The target is the prolactin-inducible protein homolog of Mus musculus.

Target sequence: QDDENVRKPLLIEIDVPSTAQENQEITVQVTVETQYRECMVIKAYLVSNEPMEGAFNYVQTRCLCNDHPIRFFWDIIITRTVTFATVIDIVREKNICPNDMAVVPITANRYYTYNTVRMN

Starting minibinder sequence: QYQKNKLFFPSNDSPEILREAIIDFSSKHPNIDELSDEEIEKLLTEIAEILNKEAEEELKKLQ

Modelled complex:
């Protein structure tokens, strides 16, 4: 494929604690920035090996443009050691970006990383 | 104390595939508390690298 979108990954940072006490509420913070001039509709969510309590199932959809990064937060209650994926999807969805002016790359429309939070 | 993970992997895999990899990891490591944070990070990175390599191979088939 000759679409260069694959060569300009989203810039994504995650901050999450490595440990938590039983029933502690922790925050997963993700910051996303695009390297494209065009906007993208992005969807952020968590996927885990176990059902989670708190705001874990909160799926967030935002218009990401190159004028500022977007931050996502999930407040999760830790009741056991958990392994999860943090996922950012680039999606085709109307009425999110102004005038529906958004692009979807041909490939690699999902970004993810895995983390484990240990319960002490 | 904080995981500062800047390596996000591009993928076309469904979220169910990503979840199944986590379930498989958990079943193979019932004693996760005996692993260091560095060992866990290495193992999770290897899982993601395998998935990413398979996605790259699928992209080559579209050439």

All structures and effects described here come from computation, and none has been measured in an experiment.

## Step 1: Y2R

What happens when Y2R puts a positive charge in the binder's first strand? Predicted binding is about the same, so the starting design remains the current lead. Like the tyrosine, the arginine rests against target V16 and P17, and it adds a salt bridge to target D15 and a hydrogen bond to the backbone of target T27. Competition from water may leave these polar bonds with little net value.

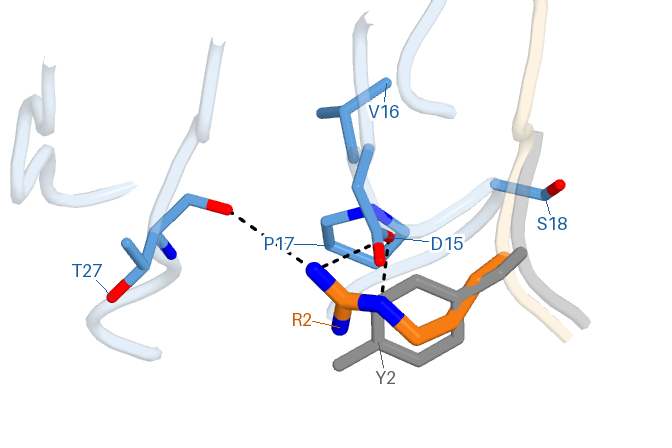
Y2R with target D15, V16, P17 and T27, showing the old side chain in gray, the new one in orange and target residues in blue. In every panel, a dashed line is a polar contact in that particular model; the text counts only contacts that most of the models share.

## Step 2: K6R+R19A

How does the binder fare with K6R+R19A, which alters a loop and trims a side chain in the first helix? The pair is predicted to weaken binding and is dropped. Binder R6 gains a salt bridge to target E13, but A19 cannot reproduce the old arginine's packing against target V47 or its hydrogen bond to the backbone of target S48. Nearby helix contacts with target N49 and T83 also disappear.

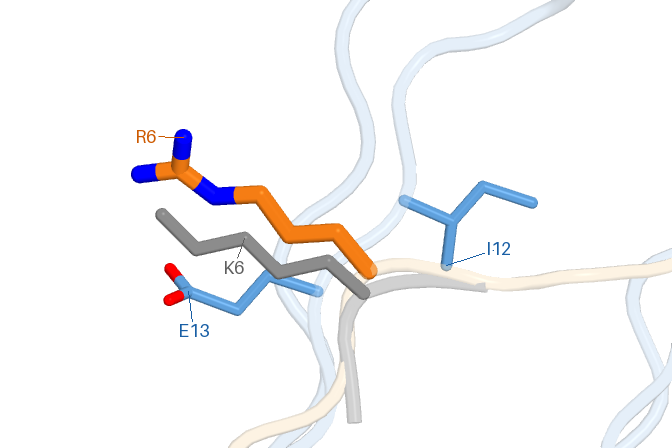
K6R beside target I12 and E13.

## Step 3: Q3Y

Does the first strand take to an aromatic side chain, as in Q3Y? The predicted effect is slightly positive, and this design becomes the current lead. The contacts do not explain why: glutamine hydrogen-bonds to target V16, P17, N115 and T116, whereas tyrosine here only leans on V16. One possibility is that tyrosine's preference for strand geometry helps.

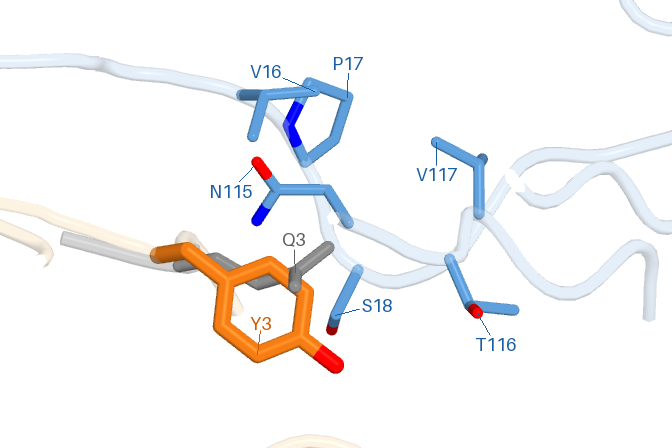
Q3Y among target V16, P17, S18, N115 and T116.

## Step 4: K6R

What does the loop substitution K6R do alone? It leaves expected affinity essentially unchanged and is not kept. Arginine retains the lysine's hydrogen bond to the backbone of target Y114 and adds packing and a hydrogen bond at target T113. This neutral result suggests that R19A caused the loss in step 2, although the two backgrounds differ at binder position 3.

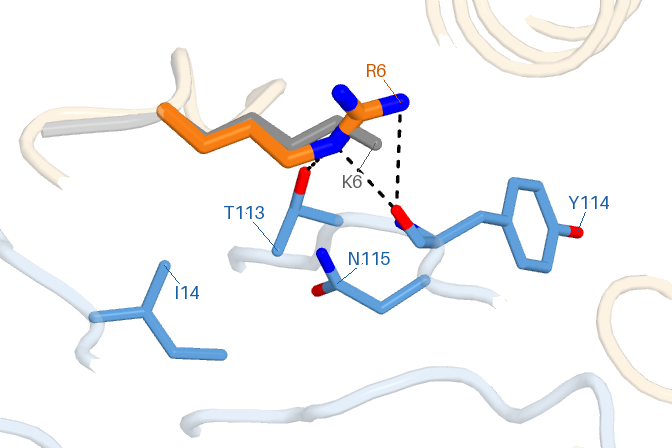
K6R with target I14, T113, Y114 and N115.

## Step 5: Y3N

Can a small amide serve in the first strand, through Y3N? This variant is less likely to bind, by the model, and Y3 stays. Packing against target V16 gives way to a backbone hydrogen bond with target D15, and the neighboring binder residues rearrange. Asparagine is a poor strand former, which may unsettle this segment.

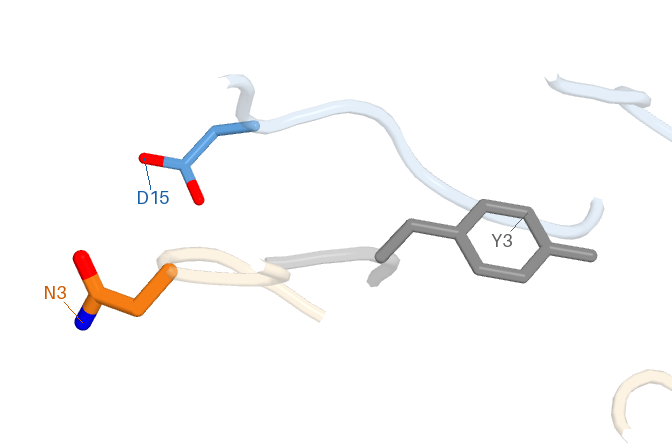
Y3N near target D15, with the old binder overlaid on the new pose.

## Step 6: Q1Y

What follows when Q1Y places a ring at the binder's N-terminus? The design underperforms in silico and is set aside. Glutamine's hydrogen bond to target T19 is lost, and the tyrosine settles against target R71, while binder Y3 moves to target E33. The ring appears to draw the terminal segment into a less favorable position.

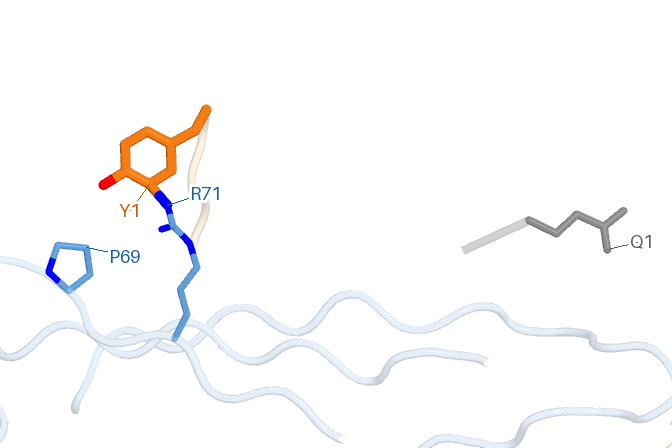
Q1Y near target P69 and R71, with the old binder superimposed on the new pose.

## Step 7: L7K+D13I

How does L7K+D13I play out, adding a charge to one binder loop and removing a charge from another? It is expected to enhance affinity, and both substitutions join the current lead. Backbone hydrogen bonds persist from binder position 7 to target T113 and from position 13 to target R110. Binder I13 now also lies against target Y112, while binder P10 meets target Y111 and binder N52 hydrogen-bonds to target Y112. A nonpolar neighbor plausibly suits that ring better than a carboxylate, though neither substitution is tested alone here.

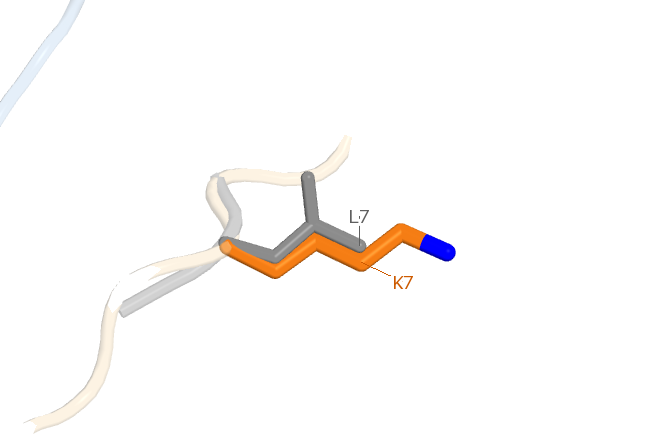
L7K, with no target residue near enough to be drawn.

## Step 8: F9Y+I23E

Does added polarity matter when F9Y+I23E changes the second strand and first helix? The model sees little difference, and the current lead stands. Binder Y9 keeps the backbone pairing and packing with target Y112, and binder E23 touches target N49 as isoleucine did. Both sites seem to tolerate a polar group when these contacts survive.

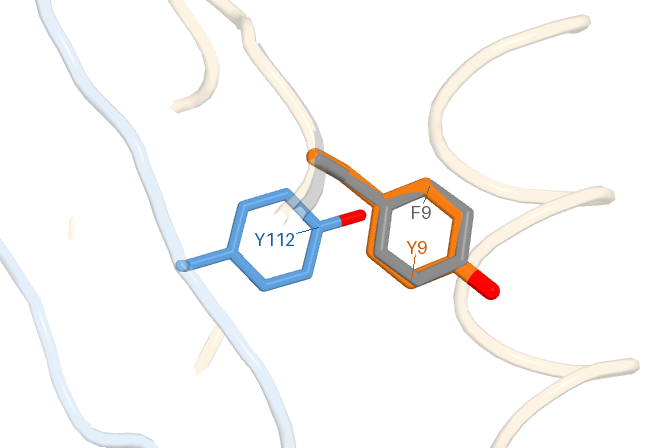
F9Y next to target Y112.

## Step 9: Y3Q+I13D

What if Y3Q+I13D restores the starting residues at a strand site and a loop site? The predicted effect is strongly negative, so Y3 and I13 remain. Glutamine recovers its hydrogen bonds to target P17, N115 and T116, but aspartate gives up the packing against target Y112, and binder Q1 loses its bonds to target S18. Since this variant still carries L7K, that substitution alone seems insufficient for the gains so far.

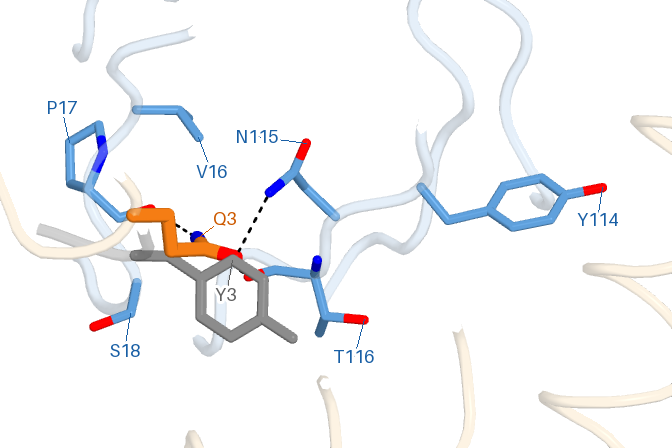
Y3Q among target V16, P17, S18, N115 and T116.

## Step 10: N5T+I32Y

How do two binder loops respond to N5T+I32Y? The pair probably weakens predicted binding and is not adopted. Binder Y32 keeps the contact with target T116 and adds others with target T81, T83 and R118. Binder position 5, however, abandons its hydrogen bond to target T113 and shifts toward target E13. Binder K7 and F9 also lose contacts with target T113 and Y112, a disturbance that may outweigh the additions.

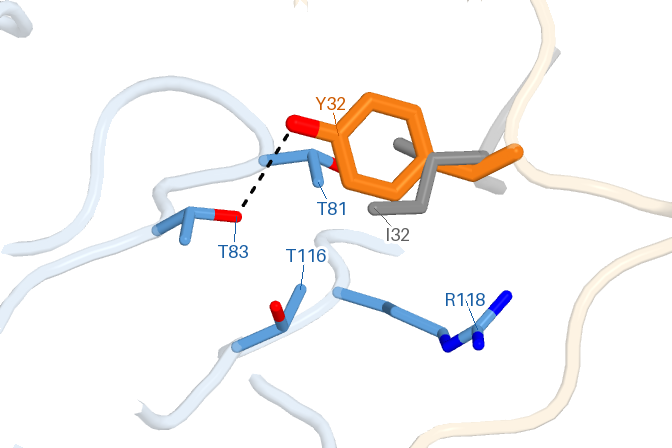
I32Y with target T81, T83, T116 and R118.

## Step 11: N5T+L44A

What comes of N5T+L44A, which combines that loop threonine with a shorter side chain in the second helix? It is expected to reduce affinity sharply and is discarded. Binder T5 again leaves target T113, this time for target E13 and D15. Leucine sat against target Y114 and N115, whereas alanine scarcely reaches Y114. A gap in the packing is a plausible cost, but the two effects cannot be separated.

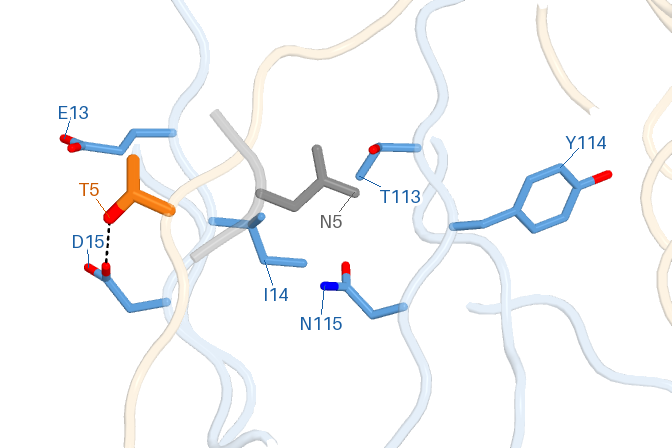
N5T with target E13, I14, D15 and T113.

## Step 12: I22S

Can a hydroxyl stand in for a branched hydrocarbon in the first helix, as in I22S? The substitution is predicted to weaken binding, so I22 stays. Serine hydrogen-bonds to the backbone of target N49 and still touches target T83, but no longer reaches target F84 or Y114. The new bond apparently cannot repay the loss of nonpolar contact with these aromatic residues.

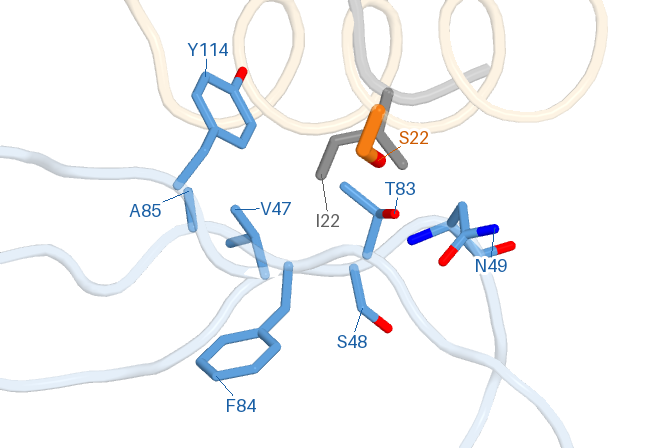
I22S surrounded by target N49, T83, F84 and Y114.

## Step 13: K6Y+K7Q

What happens when K6Y+K7Q removes adjacent positive charges from the loop between the binder's strands? The variant performs about equally in silico, and the current lead is retained. Binder Y6 lies against target E13, where lysine only grazed target I12, and binder Q7 preserves the backbone hydrogen bond to target T113. Neither lysine appears essential, which makes sense at position 7 if the main chain does the work.

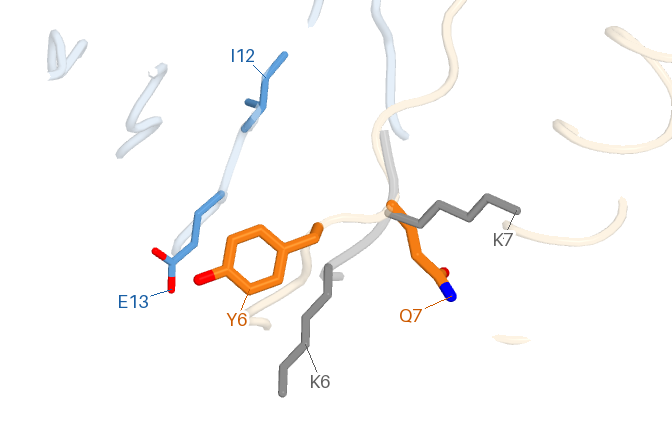
K6Y+K7Q near target I12 and E13.

## Step 14: N12Y

Does a larger residue just after the second strand, N12Y, make a difference? The predicted effect is neutral, and the substitution is left out. Asparagine only skims the nearby target loop, while tyrosine presses against target T107 and A108 and hydrogen-bonds to the backbone from I106 to A108. The contacts leave it unclear why this brings no benefit.

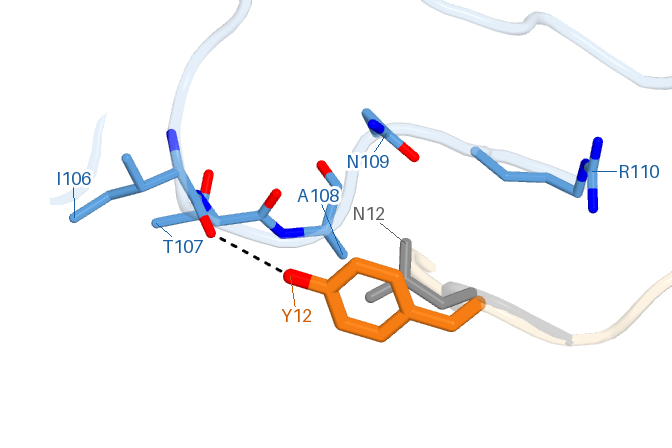
N12Y alongside target I106, T107, A108, N109 and R110.

## Step 15: Y3Q+L44A

How does Y3Q+L44A fare, changing the first strand and second helix together? The design is far less likely to bind, by the model, and is rejected. Binder position 3 now pairs its backbone with target I14 instead of V16, so the strand has slipped along the target. Binder A44 loses the leucine's packing against target Y114 and N115. Both variants containing L44A suffer badly, which casts suspicion on it without isolating it.

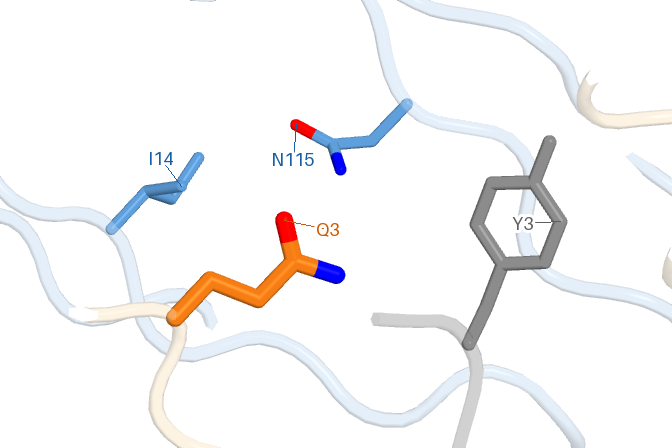
Y3Q near target I14 and N115, with the old binder overlaid on the new pose.

## Step 16: Y3T

What does a small, branched residue do in the first strand, through Y3T? Expected affinity holds roughly steady, and the current lead keeps Y3. Threonine maintains backbone pairing with target V16 but lacks the ring's packing against target V16, S18 and N115. Threonine and tyrosine both favor strands more than glutamine or asparagine do, so strand preference may matter more here than bulk.

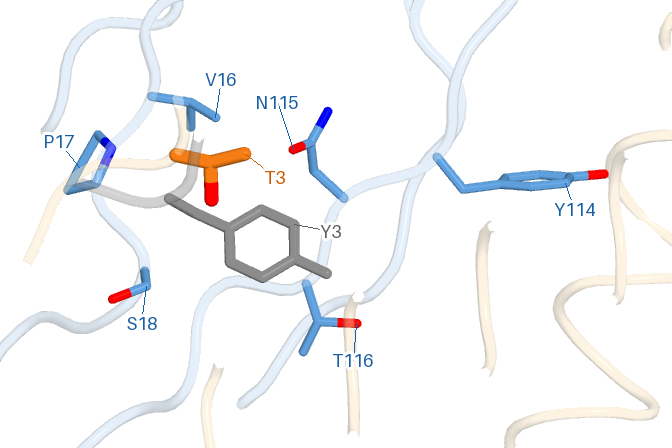
Y3T among target V16, P17, S18 and N115.

## Step 17: Y2H+D33K

What results from Y2H+D33K, with a smaller ring in the first strand and a reversed charge between the helices? The pair is predicted to strengthen binding and is carried into the current lead. Histidine stays against target V16 and P17 and replaces packing at target D15 with a hydrogen bond. Binder position 33 trades a hydrogen bond to target T81 for one to the backbone of target M119. Either new bond could contribute, as could removing an acidic side chain.

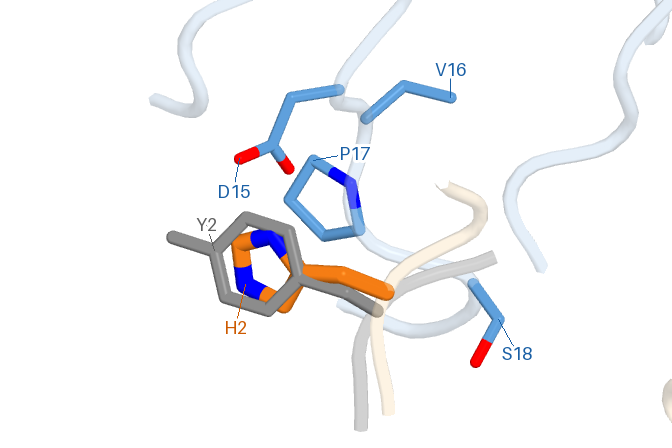
Y2H with target D15, V16, P17 and S18.

## Step 18: S11G+E41L

How does the binder take S11G+E41L, in its second strand and second helix? Predicted binding hardly moves, and neither substitution is kept. Glycine loses the serine's contact with target Y112 but preserves backbone pairing with target R110, which may be what counts. Binder E41 has no consistent partner on the target, and leucine merely brushes target Y114.

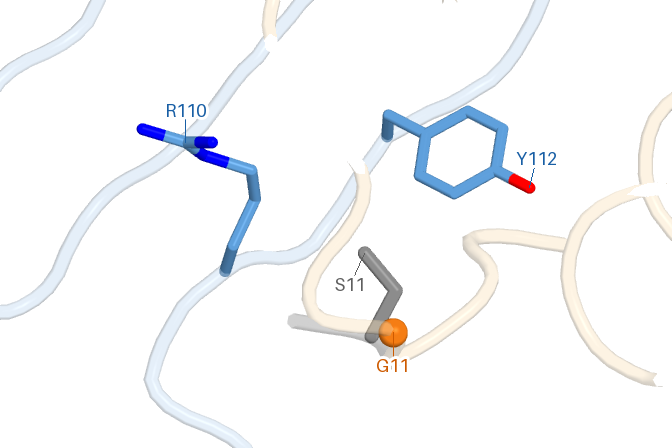
S11G beside target R110 and Y112.

## The resulting design

The best design overall comes from step 17. It carries Y2H+Q3Y+L7K+D13I+D33K, has a confidently predicted interface, and outperforms the starting design in silico by a wide margin.

Final sequence: QHYKNKKFFPSNISPEILREAIIDFSSKHPNIKELSDEEIEKLLTEIAEILNKEAEEELKKLQ

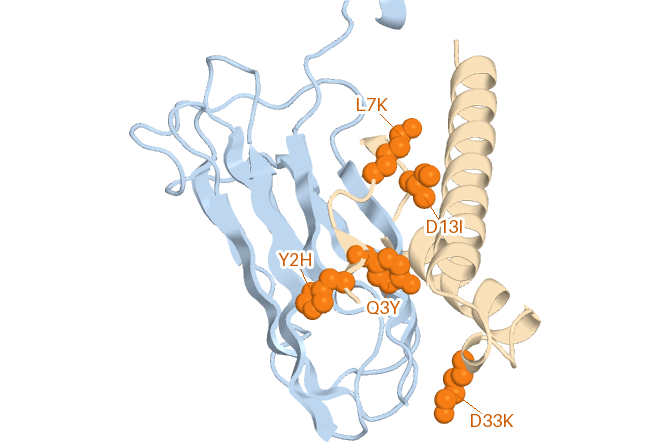
The whole final complex, with the target in pale blue, the binder in pale orange and the side chains that differ from the start as orange spheres.

The predictions favor a binder that pairs its backbone with two stretches of the target: binder positions 1, 3 and 5 with target S18, V16 and I14, and binder positions 9 and 11 with target Y112 and R110. A good strand former, tyrosine or threonine, suits binder position 3. Histidine at position 2, near target D15, and lysine at position 33 are favored as a pair.

Around this pairing, the models favor nonpolar side chains against the target's aromatic residues. Binder F8, F9, I13 and L18 gather around target Y112, while binder I22 and L44 meet target Y114. The evidence is most direct for I22, comes from paired substitutions for I13 and L44, and rests mainly on modelled contacts for the others. Binder R19, which reaches target V47 and S48, also seems worth keeping.

The predictions argue against tyrosine at binder position 1, asparagine at 3 and serine at 22, and less directly against threonine at 5, aspartate at 13 and alanine at 19 or 44. Binder positions 6, 7, 11, 12, 23 and 41 accept some variation, but added contacts at 6 and 12 bring no predicted gain. Keeping the strands aligned and the nonpolar packing intact appears to matter most.